# Recognition of a Helicobacter HP0268 domain by a nanobody

The target is an HP0268 domain-containing protein from Helicobacter, and the sequence used here may be just one domain of it. The binder is a 126-residue nanobody (VHH), numbered sequentially along its chain rather than by an antibody scheme.

Target sequence: MELKIARADLHTKKKNEAKISLDEIKTRVQEHNEHAFYLDGTNTHKDMQKAKASLEKSGLRVQLNEVRYGLDDNTYIYELYVV

Starting nanobody: QVQLQESGGGLVMTGGSLRLSCAVSGRTFSLRSMAWFRQAPGKEREFVSGMLWHGPFTYSADSVKDRFTISRDKTKNTVYLQMNSLKPEDTAVYYCAAIRSGSNNDVISASFYDYWGQGTQVTVSS

This is the structural model for those sequences.
Amino acid sequence: MELKIARADLHTKKKNEAKISLDEIKTRVQEHNEHAFYLDGTNTHKDMQKAKASLEKSGLRVQLNEVRYGLDDNTYIYELYVV
Amino acid sequence: QVQLQESGGGLVMTGGSLRLSCAVSGRTFSLRSMAWFRQAPGKEREFVSGMLWHGPFTYSADSVKDRFTISRDKTKNTVYLQMNSLKPEDTAVYYCAAIRSGSNNDVISASFYDYWGQGTQVTVSS
């Protein structure tokens, strides 16, 4: 499973084509001590829930959060936070 | 836990520039977002610009996005707000703020911020 990475400037409308696999997330957690990953809001909520479940099945403790930067817009990104 | 200390405020003419600094001390690995808010007399605190602590991701209020830039120096644990083309309506006390880890974030809402600096006054004269 690959997920779209959030764009660095959250105000730009240019789509980010960069992706990250769940295996790369696991590697970054285990080998590089990373614990926060930011995925684009255009990933479906269903895919984000599947990604969380898959990471948890591999033994990680994972929170799936929304980071909102607008009130009533669909202006948010996903956070996968490994606890 | 985390302490925030602003500096760099002052008096500046319309069209001028200032750079605010926010020195961050304590346990920074638990932070999620850093932001600048401002409060003019008689107004509610309003979001100015913010960034995610664990990445290069930034966002700014529409009223300032072409004039203000948030950045971070990772080696100094310092967050900056570069303010250019200043206007009298930018006059306010500017606050540095941070969200702790482990919760959903509405990063433009002051109520989600757990840590606050004491503020620095910015005054823009005509």
């Amino acid at each position: 499973m690959e997920l779209k990475i959030a764009r660095a400037d959250l105000h730009t409308k240019k789509k980010n084509e960069a992706k990250i696999s769940l295996d790369e997330i696991k590697t970054r957690v285990q080998e590089h001590n990373e614990h926060a990953f930011y995925l684009d809001g255009t990933n479906t909520h269903k895919d984000m829930q599947k990604a969380k479940a898959s990471l948890e099945k591999s033994g990680l403790r994972v929170q799936l959060n929304e980071v909102r930067y607008g009130l009533d817009d669909n202006t948010y990104i996903y956070e996968l936070y490994v606890v | 836990q985390v302490q925030l200390q602003e500096s760099g405020g002052g008096l500046v003419m319309t069209g001028g520039s200032l750079r605010l600094s926010c020195a961050v001390s304590g346990r920074t690995f638990s932070l999620r977002s850093m932001a600048w808010f401002r409060q003019a007399p008689g107004k509610e605190r309003e979001f100015v610009s913010g960034m995610l602590w664990h990445g290069p991701f930034t966002y700014s209020a529409d009223s300032v996005k072409d004039r203000f830039t948030i950045s971070r120096d990772k080696t100094k644990n310092t967050v900056y707000l570069q303010m250019n083309s200043l206007k009298p309506e930018d006059t306010a006390v500017y606050y540095c703020a941070a969200i702790r880890s482990g919760s959903n974030n509405d990063v433009i809402s002051a109520s989600f911020y757990d840590y606050w600096g004491q503020g620095t006054q910015v005054t823009v004269s005509s």

The site combines strands and loops. The target's strands present Tyr38, Glu79, Tyr81 and the stretch from Asn65 to Arg68, while its loops contribute Ala6 to His11, His35 and Tyr69 to Leu71. The nanobody's CDR3 runs along target Glu66 to Leu71, CDR2 covers the region around target Ala8 and Tyr38, and CDR1 reaches target His35 and Glu79.

Nothing here is measured in a laboratory: the structures are predicted, and every effect is judged by computation. Each step mutates the nanobody and compares the result with the reference, the best design up to that point.

## Step 1. Positions 52, 57 and 104

The mutations are Leu52 to Tyr, Phe57 to Met and Asn104 to Leu. Originally, Leu52 rests against target Tyr38, Phe57 contacts target Ala6, Arg7, Ala8, Leu10 and Tyr38, and Asn104 hydrogen-bonds to the backbone of target Glu66.

The combination is predicted to diminish binding sharply and is dropped. No reliable binding arrangement emerges. A larger residue at 52 or the loss of the ring at 57 could upset the fit of CDR2, but the effects cannot be separated.

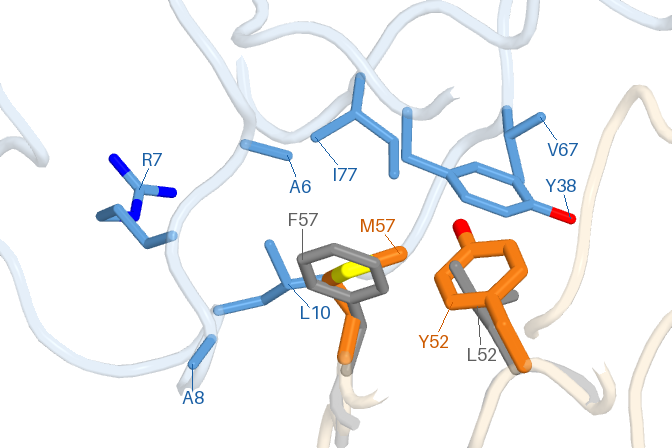
Phe57 to Met and Leu52 to Tyr near target Ala6 to Ala8, Leu10 and Tyr38, with old side chains gray, new ones orange and target residues blue. Only one of the repeated predictions is pictured each time, with dashes for its possible hydrogen bonds; a bond that most other predictions lack is treated as absent in the text.

## Step 2. Position 104

Asn104 to Met replaces the amide that bonds to the target's Glu66 backbone.

The calculation finds little difference, and the reference stays. Methionine lies against target Val67, while binder Asp106 loses contact with target Arg68. Either the hydrogen bond contributes little or the new nonpolar contact makes up for it.

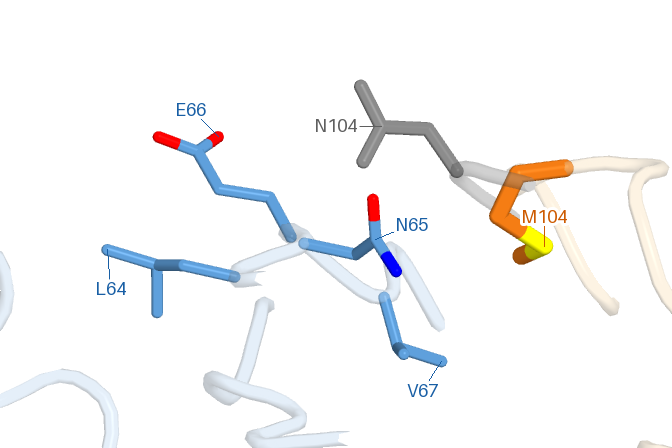
Asn104 to Met beside target Leu64 to Val67.

## Step 3. Position 106

Asp106, which lies against target Arg68, is changed to Val.

This single mutation is strongly disfavored by the calculation and is discarded. The complex can no longer be modelled with confidence. Since step 2 loses the Arg68 contact at no evident cost, the cause may lie in valine itself: a branched, nonpolar side chain could distort this turn of CDR3 or sit poorly beside a charged partner.

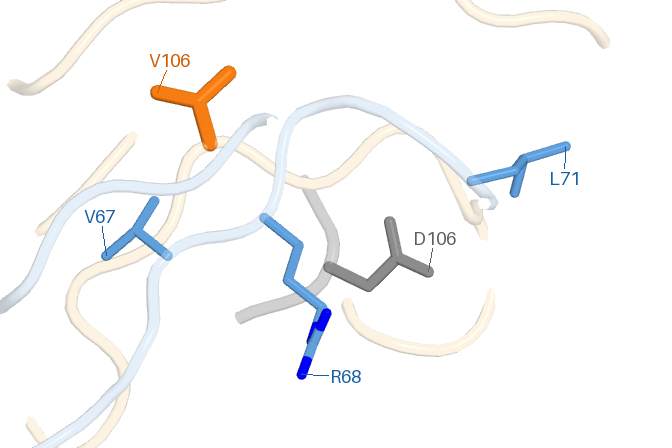
Asp106 to Val, overlaid on the reference pose, with target Val67, Arg68 and Leu71.

## Step 4. Position 104

Asn104 to Lys puts a positive charge in place of the amide bonded to target Glu66.

Predicted binding is essentially unchanged, so the reference stands. Lysine leans on Glu66 without forming a salt bridge, and binder Asp106 again leaves target Arg68. Position 104 appears to accept quite different chemistries.

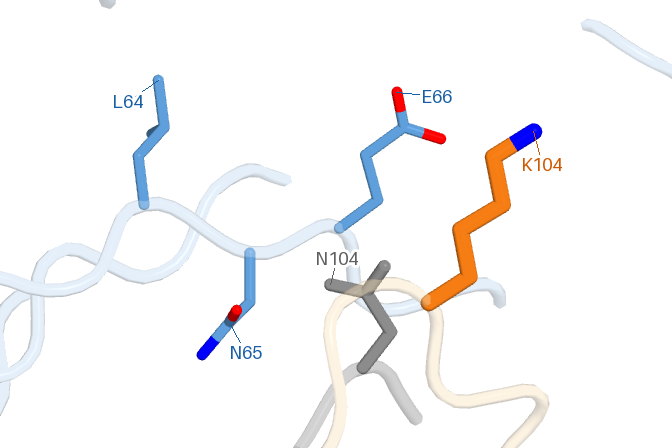
Asn104 to Lys beside target Leu64, Asn65 and Glu66.

## Step 5. Positions 57, 103 and 106

This step combines Phe57 to Leu, Ser103 to Gln and Asp106 to Leu. The phenylalanine spans the target's Ala6 loop and Tyr38, the serine only grazes target Asn65, and the aspartate meets target Arg68.

The calculation heavily disfavors the set, which is not kept and yields no dependable pose. A nonpolar residue at 106 is a plausible cause after step 3, though the missing ring at 57 is also suspect.

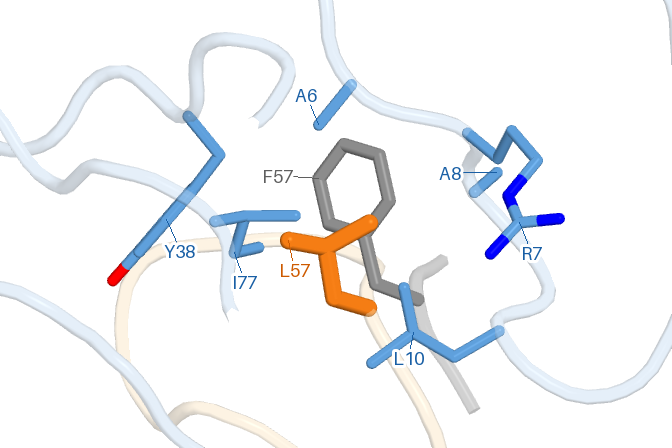
Phe57 to Leu among target Ala6 to Ala8, Leu10, Tyr38 and Ile77.

## Step 6. Positions 55, 106 and 107

The mutations are Gly55 to Ala, Asp106 to Asn and Val107 to Leu. Gly55 has no persistent target contact, and Asp106 touches target Arg68. Val107 pairs its backbone with that of Arg68 and rests against target Tyr69.

Together they are predicted to boost binding, and all three enter the new reference. The methyl group of Ala55 reaches target Tyr38, Asn106 stays against Arg68, and Leu107 adds target Val67 while preserving the earlier contacts. In CDR2, Phe57 leaves target Arg7 and Thr58 loses its backbone bond to target Leu10. Fuller nonpolar packing probably helps, although no single mutation can be credited.

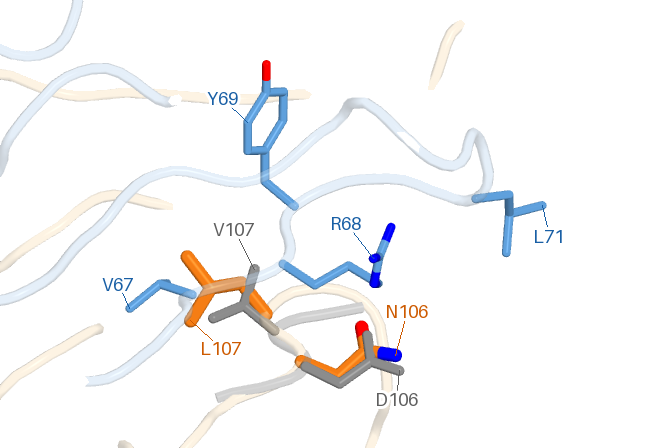
Val107 to Leu and Asp106 to Asn with target Val67, Arg68, Tyr69 and Leu71.

## Step 7. Positions 57, 107 and 108

Next come Phe57 to Tyr, Leu107 to Tyr and Ile108 to Trp. Phe57 now sits among target Ala6, Leu10, Tyr69 and Ile77. Leu107 covers target Val67 and Tyr69, and Ile108 covers target Tyr69 to Leu71.

A large drop in predicted binding leaves the reference in place. Tyr57 bonds to the target's Ala6 backbone but leaves Leu10, Tyr69 and Ile77. Tyr107 also loses target Tyr69, Trp108 extends to target His11, and binder Phe29 loses its backbone bond to target His35. The added bulk may crowd the region around Tyr69 and displace the nanobody.

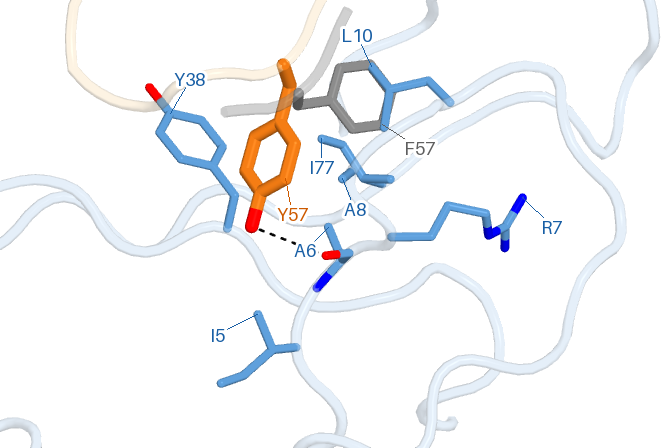
Phe57 to Tyr near target Ile5 to Ala8, Leu10, Tyr38 and Ile77.

## Step 8. Position 58

Thr58, whose backbone pairs with that of target Ala8, becomes Asn.

The calculation is indifferent, and threonine is retained. Asparagine keeps the pairing and adds a side-chain bond to the Ala8 backbone, while binder Ser103 gains a backbone bond to target Asn65. Such bonds may yield little because they replace bonds to water.

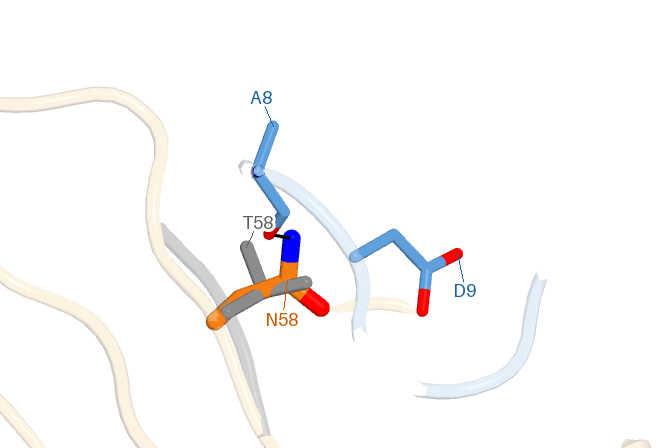
Thr58 to Asn beside target Ala8 and Asp9.

## Step 9. Positions 59, 104 and 108

Tyr59 to Leu, Asn104 to Leu and Ile108 to Pro are made together. Tyr59 lies against target Tyr69, Asn104 bonds to the target's Glu66 backbone, and Ile108 spans target Tyr69 to Leu71.

The trio is predicted to diminish binding greatly and is set aside. Leu59 and Pro108 still touch Tyr69, but proline misses Gly70 and Leu71, and Leu104 scarcely reaches Glu66. Binder Phe29 and His54 both lose target His35. Given the earlier tolerance at 104, the smaller side chains at 59 and 108, or proline's backbone constraint, seem likelier causes.

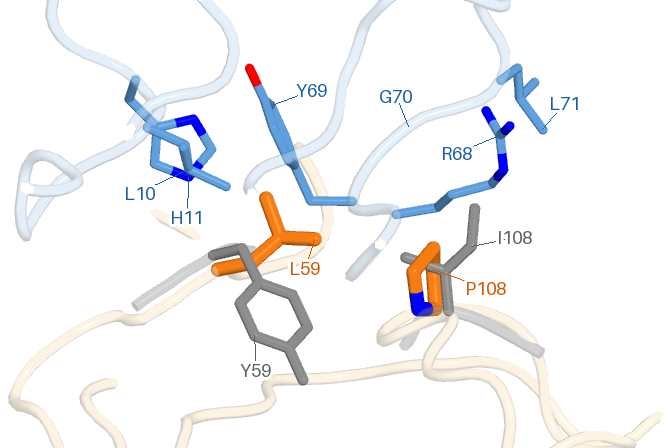
Ile108 to Pro and Tyr59 to Leu with target Leu10, His11 and Arg68 to Leu71.

## Step 10. Positions 55, 103 and 108

The mutations are Ala55 to Ser, Ser103 to Tyr and Ile108 to Arg. The original residues respectively touch target Tyr38, brush target Asn65 and cover target Tyr69 to Leu71.

Predicted binding holds level, and none is adopted. Ser55 keeps Tyr38, and Tyr103 settles against Asn65. Arg108 preserves isoleucine's contacts, presumably through its long aliphatic stem, and bonds to the Tyr69 backbone. Binder Phe57 regains target Arg7, but Asn105 loses its backbone pairing with target Glu66, so gains and losses may cancel.

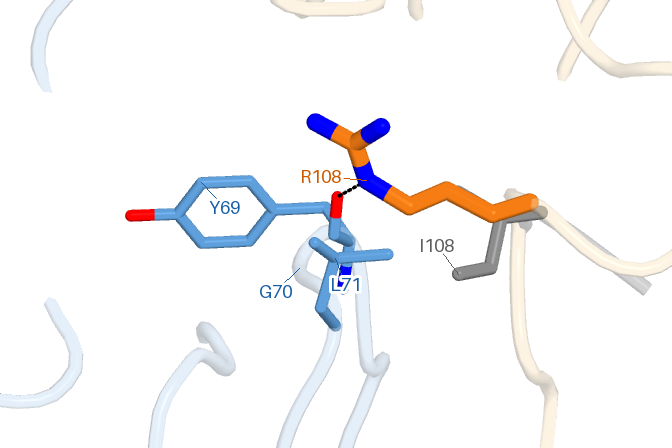
Ile108 to Arg against target Tyr69, Gly70 and Leu71.

## Step 11. Position 32

Arg32 to Lys alters the residue that forms a salt bridge with target Glu79 and touches target Tyr81.

The mutation is neither favored nor disfavored, so arginine stays. Lysine maintains the salt bridge and contacts target Tyr38 and Val67, while binder Ser101 bonds to Tyr38 and touches Tyr81. The shared positive charge probably explains why either residue serves.

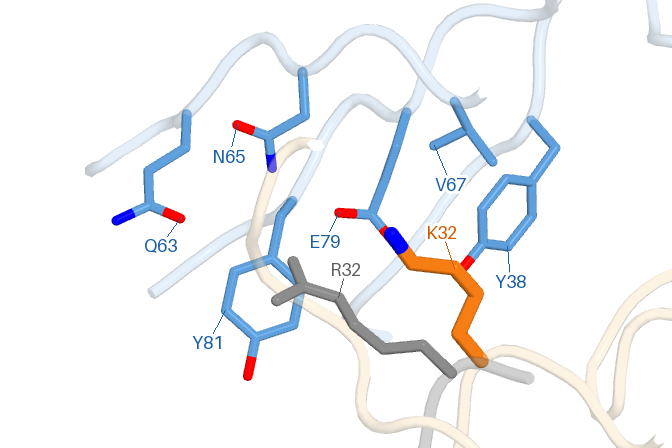
Arg32 to Lys with target Tyr38, Val67, Glu79 and Tyr81.

## Step 12. Positions 32, 58 and 107

Here the mutations are Arg32 to Tyr, Thr58 to Pro and Leu107 to Phe. Arg32 pairs with target Glu79, Thr58 bonds to target Ala8 through its backbone, and Leu107 lies along target Val67 to Tyr69.

The calculation strongly disfavors this variant and finds no convincing pose, so the reference remains. Any of the three could be responsible: tyrosine lacks the charge, proline lacks a backbone NH, and phenylalanine may be too bulky.

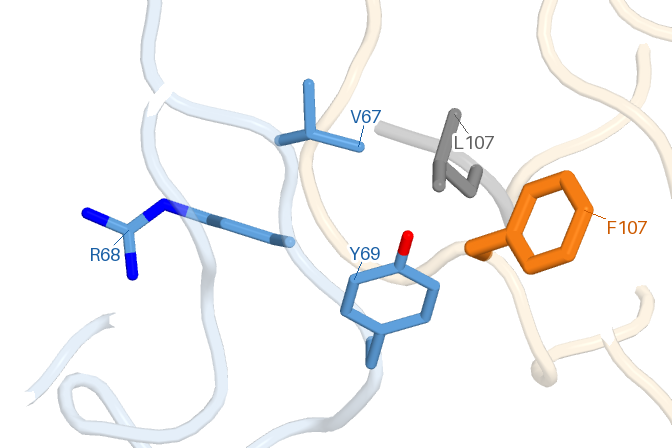
Leu107 to Phe with target Val67, Arg68 and Tyr69.

## Step 13. Positions 56, 59 and 106

This step makes Pro56 to Gly, Tyr59 to Arg and Asn106 to His. Pro56 has only marginal contact with target Ala8, Tyr59 meets target Tyr69, and Asn106 meets target Arg68.

Binding is predicted to diminish substantially, and the mutations are dropped. Gly56 and His106 keep similar contacts, while Arg59 touches target His11 and Tyr69 and bonds to the Tyr69 backbone. Binder Phe57 shifts from target Tyr69 and Ile77 to Arg7 and Tyr38, and the binder's Phe29 ring leaves target His35. A rearranged CDR2 may cost more than the new contacts return.

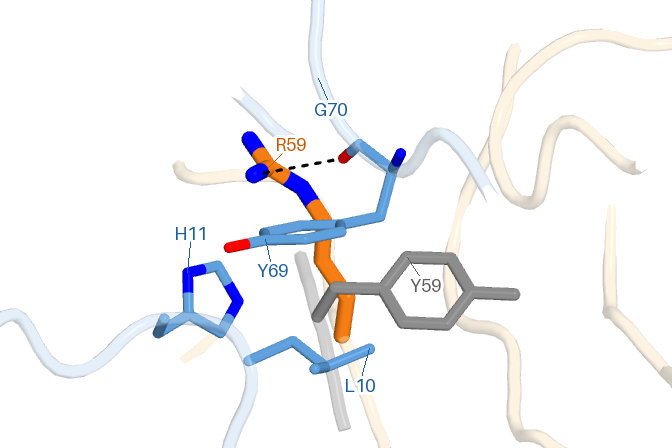
Tyr59 to Arg with target Leu10, His11, Tyr69 and Gly70.

## Step 14. Position 103

Ser103 to Gly removes a side chain that only skims target Asn65.

The mutation is favored by the calculation and joins the reference. Glycine's contact with Asn65 is just as faint, so the contacts do not explain the gain. Its backbone freedom may ease the bend of CDR3.

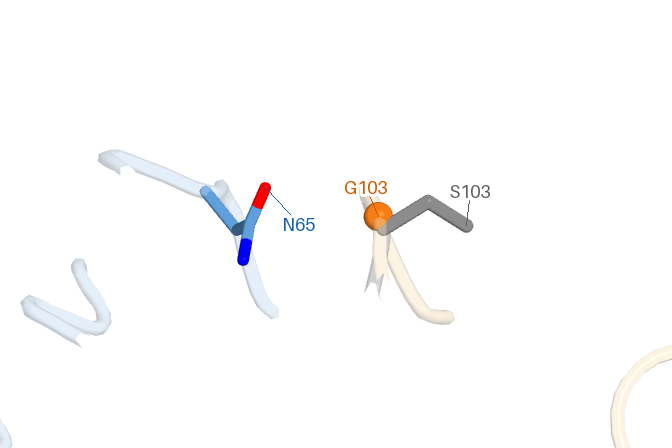
Ser103 to Gly beside target Asn65.

## Step 15. Position 34

Met34, a CDR1 residue with no lasting target contact, is changed to Val.

This is predicted to boost binding and is carried forward. Valine makes no lasting contact either, but other binder residues adjust. Arg32 trades target Tyr81 for Val67, His54 gains target Ala36, Ser101 bonds to target Glu79, and Asn105 loses its pairing with target Glu66. This position usually faces the nanobody core, so repacking there may reposition the loops.

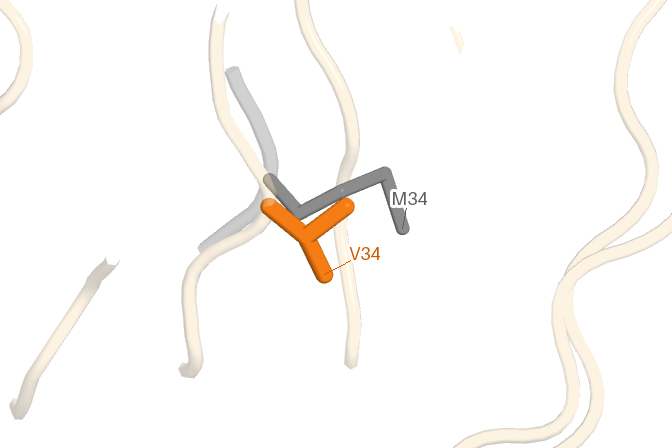
Met34 to Val, with no target residue close enough to be drawn.

## Step 16. Position 29

Phe29 to Ser replaces a residue that both lies against target His35 and hydrogen-bonds to it through its backbone.

The calculation disfavors this by a wide margin, and phenylalanine is retained. Serine holds no steady contact. Binder His54 also loses target His35 and Ala36, and Ser101 loses its bond to target Glu79, although Leu107 gains contact with target Arg68. Because even the backbone bond disappears, the ring probably helps to hold CDR1 in position.

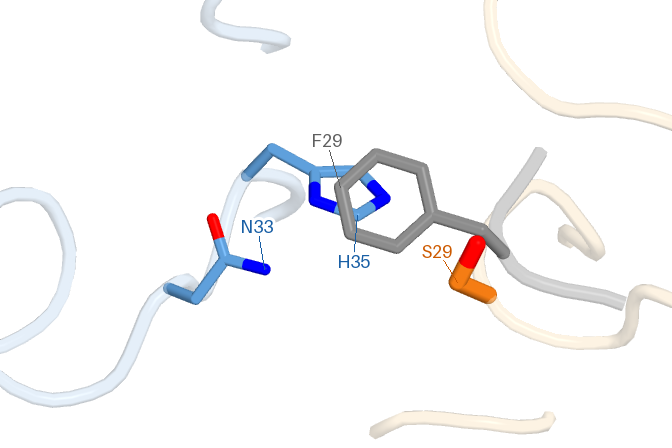
Phe29 to Ser near target Asn33 and His35.

## Step 17. Position 56

Pro56, by now without any regular target contact, becomes Asp.

Predicted binding hardly moves, and proline stays. Aspartate just brushes target Ala8, and binder His54 loses target Ala36. The position seems peripheral enough to accept a charge.

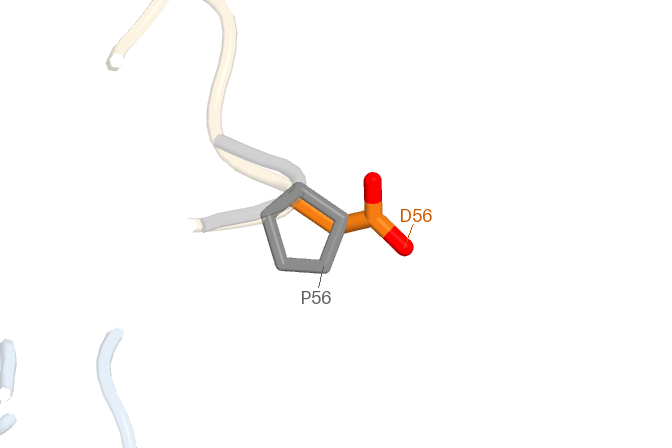
Pro56 to Asp, with no target residue near enough to appear.

## The resulting design

The best design is the reference from step 15, carrying Met34 to Val, Gly55 to Ala, Ser103 to Gly, Asp106 to Asn and Val107 to Leu. It is strongly favored over the starting nanobody, and its interface is predicted with confidence.

Final nanobody: QVQLQESGGGLVMTGGSLRLSCAVSGRTFSLRSVAWFRQAPGKEREFVSGMLWHAPFTYSADSVKDRFTISRDKTKNTVYLQMNSLKPEDTAVYYCAAIRSGGNNNLISASFYDYWGQGTQVTVSS

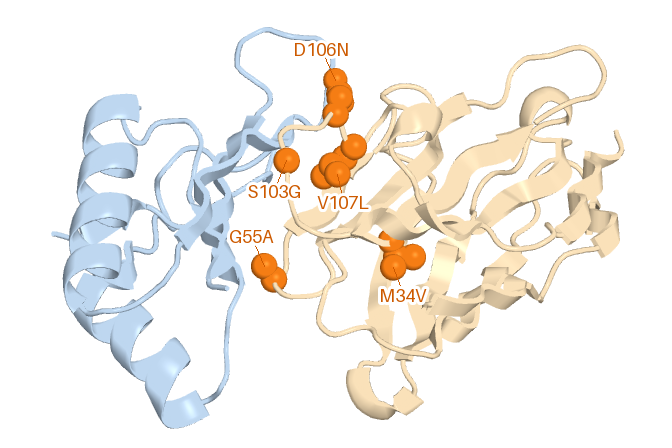
The whole final complex, with the target pale blue, the nanobody pale orange and side chains that differ from the start as orange spheres.

## What this target wants from a binder

The predictions favor a CDR3 whose residues 105 and 107 pair through their backbones with target Arg68. Around that pairing they favor leucine at 107 against target Val67 and Tyr69, and a side chain at 108 long enough to cover target Tyr69 to Leu71. Position 106 does best as a small polar residue, and 103 as glycine.

In CDR1, they favor phenylalanine at 29 against target His35, a positive charge at 32 for target Glu79, and valine behind the interface at 34. In CDR2, the favored design places Leu52 and a small residue at 55 against target Tyr38, with Phe57 and Tyr59 against target Tyr69. Positions 56, 58 and 104 tolerate some substitution, and extra hydrogen bonds alone bring no clear predicted gain.

The clearest things to avoid are serine at 29 and valine at 106, each strongly disfavored on its own. Replacing Phe57 or Tyr59, putting an aromatic ring at 107, removing the charge at 32, and introducing proline at 58 or 108 also accompany large predicted losses, but only in combinations, so their individual costs remain uncertain.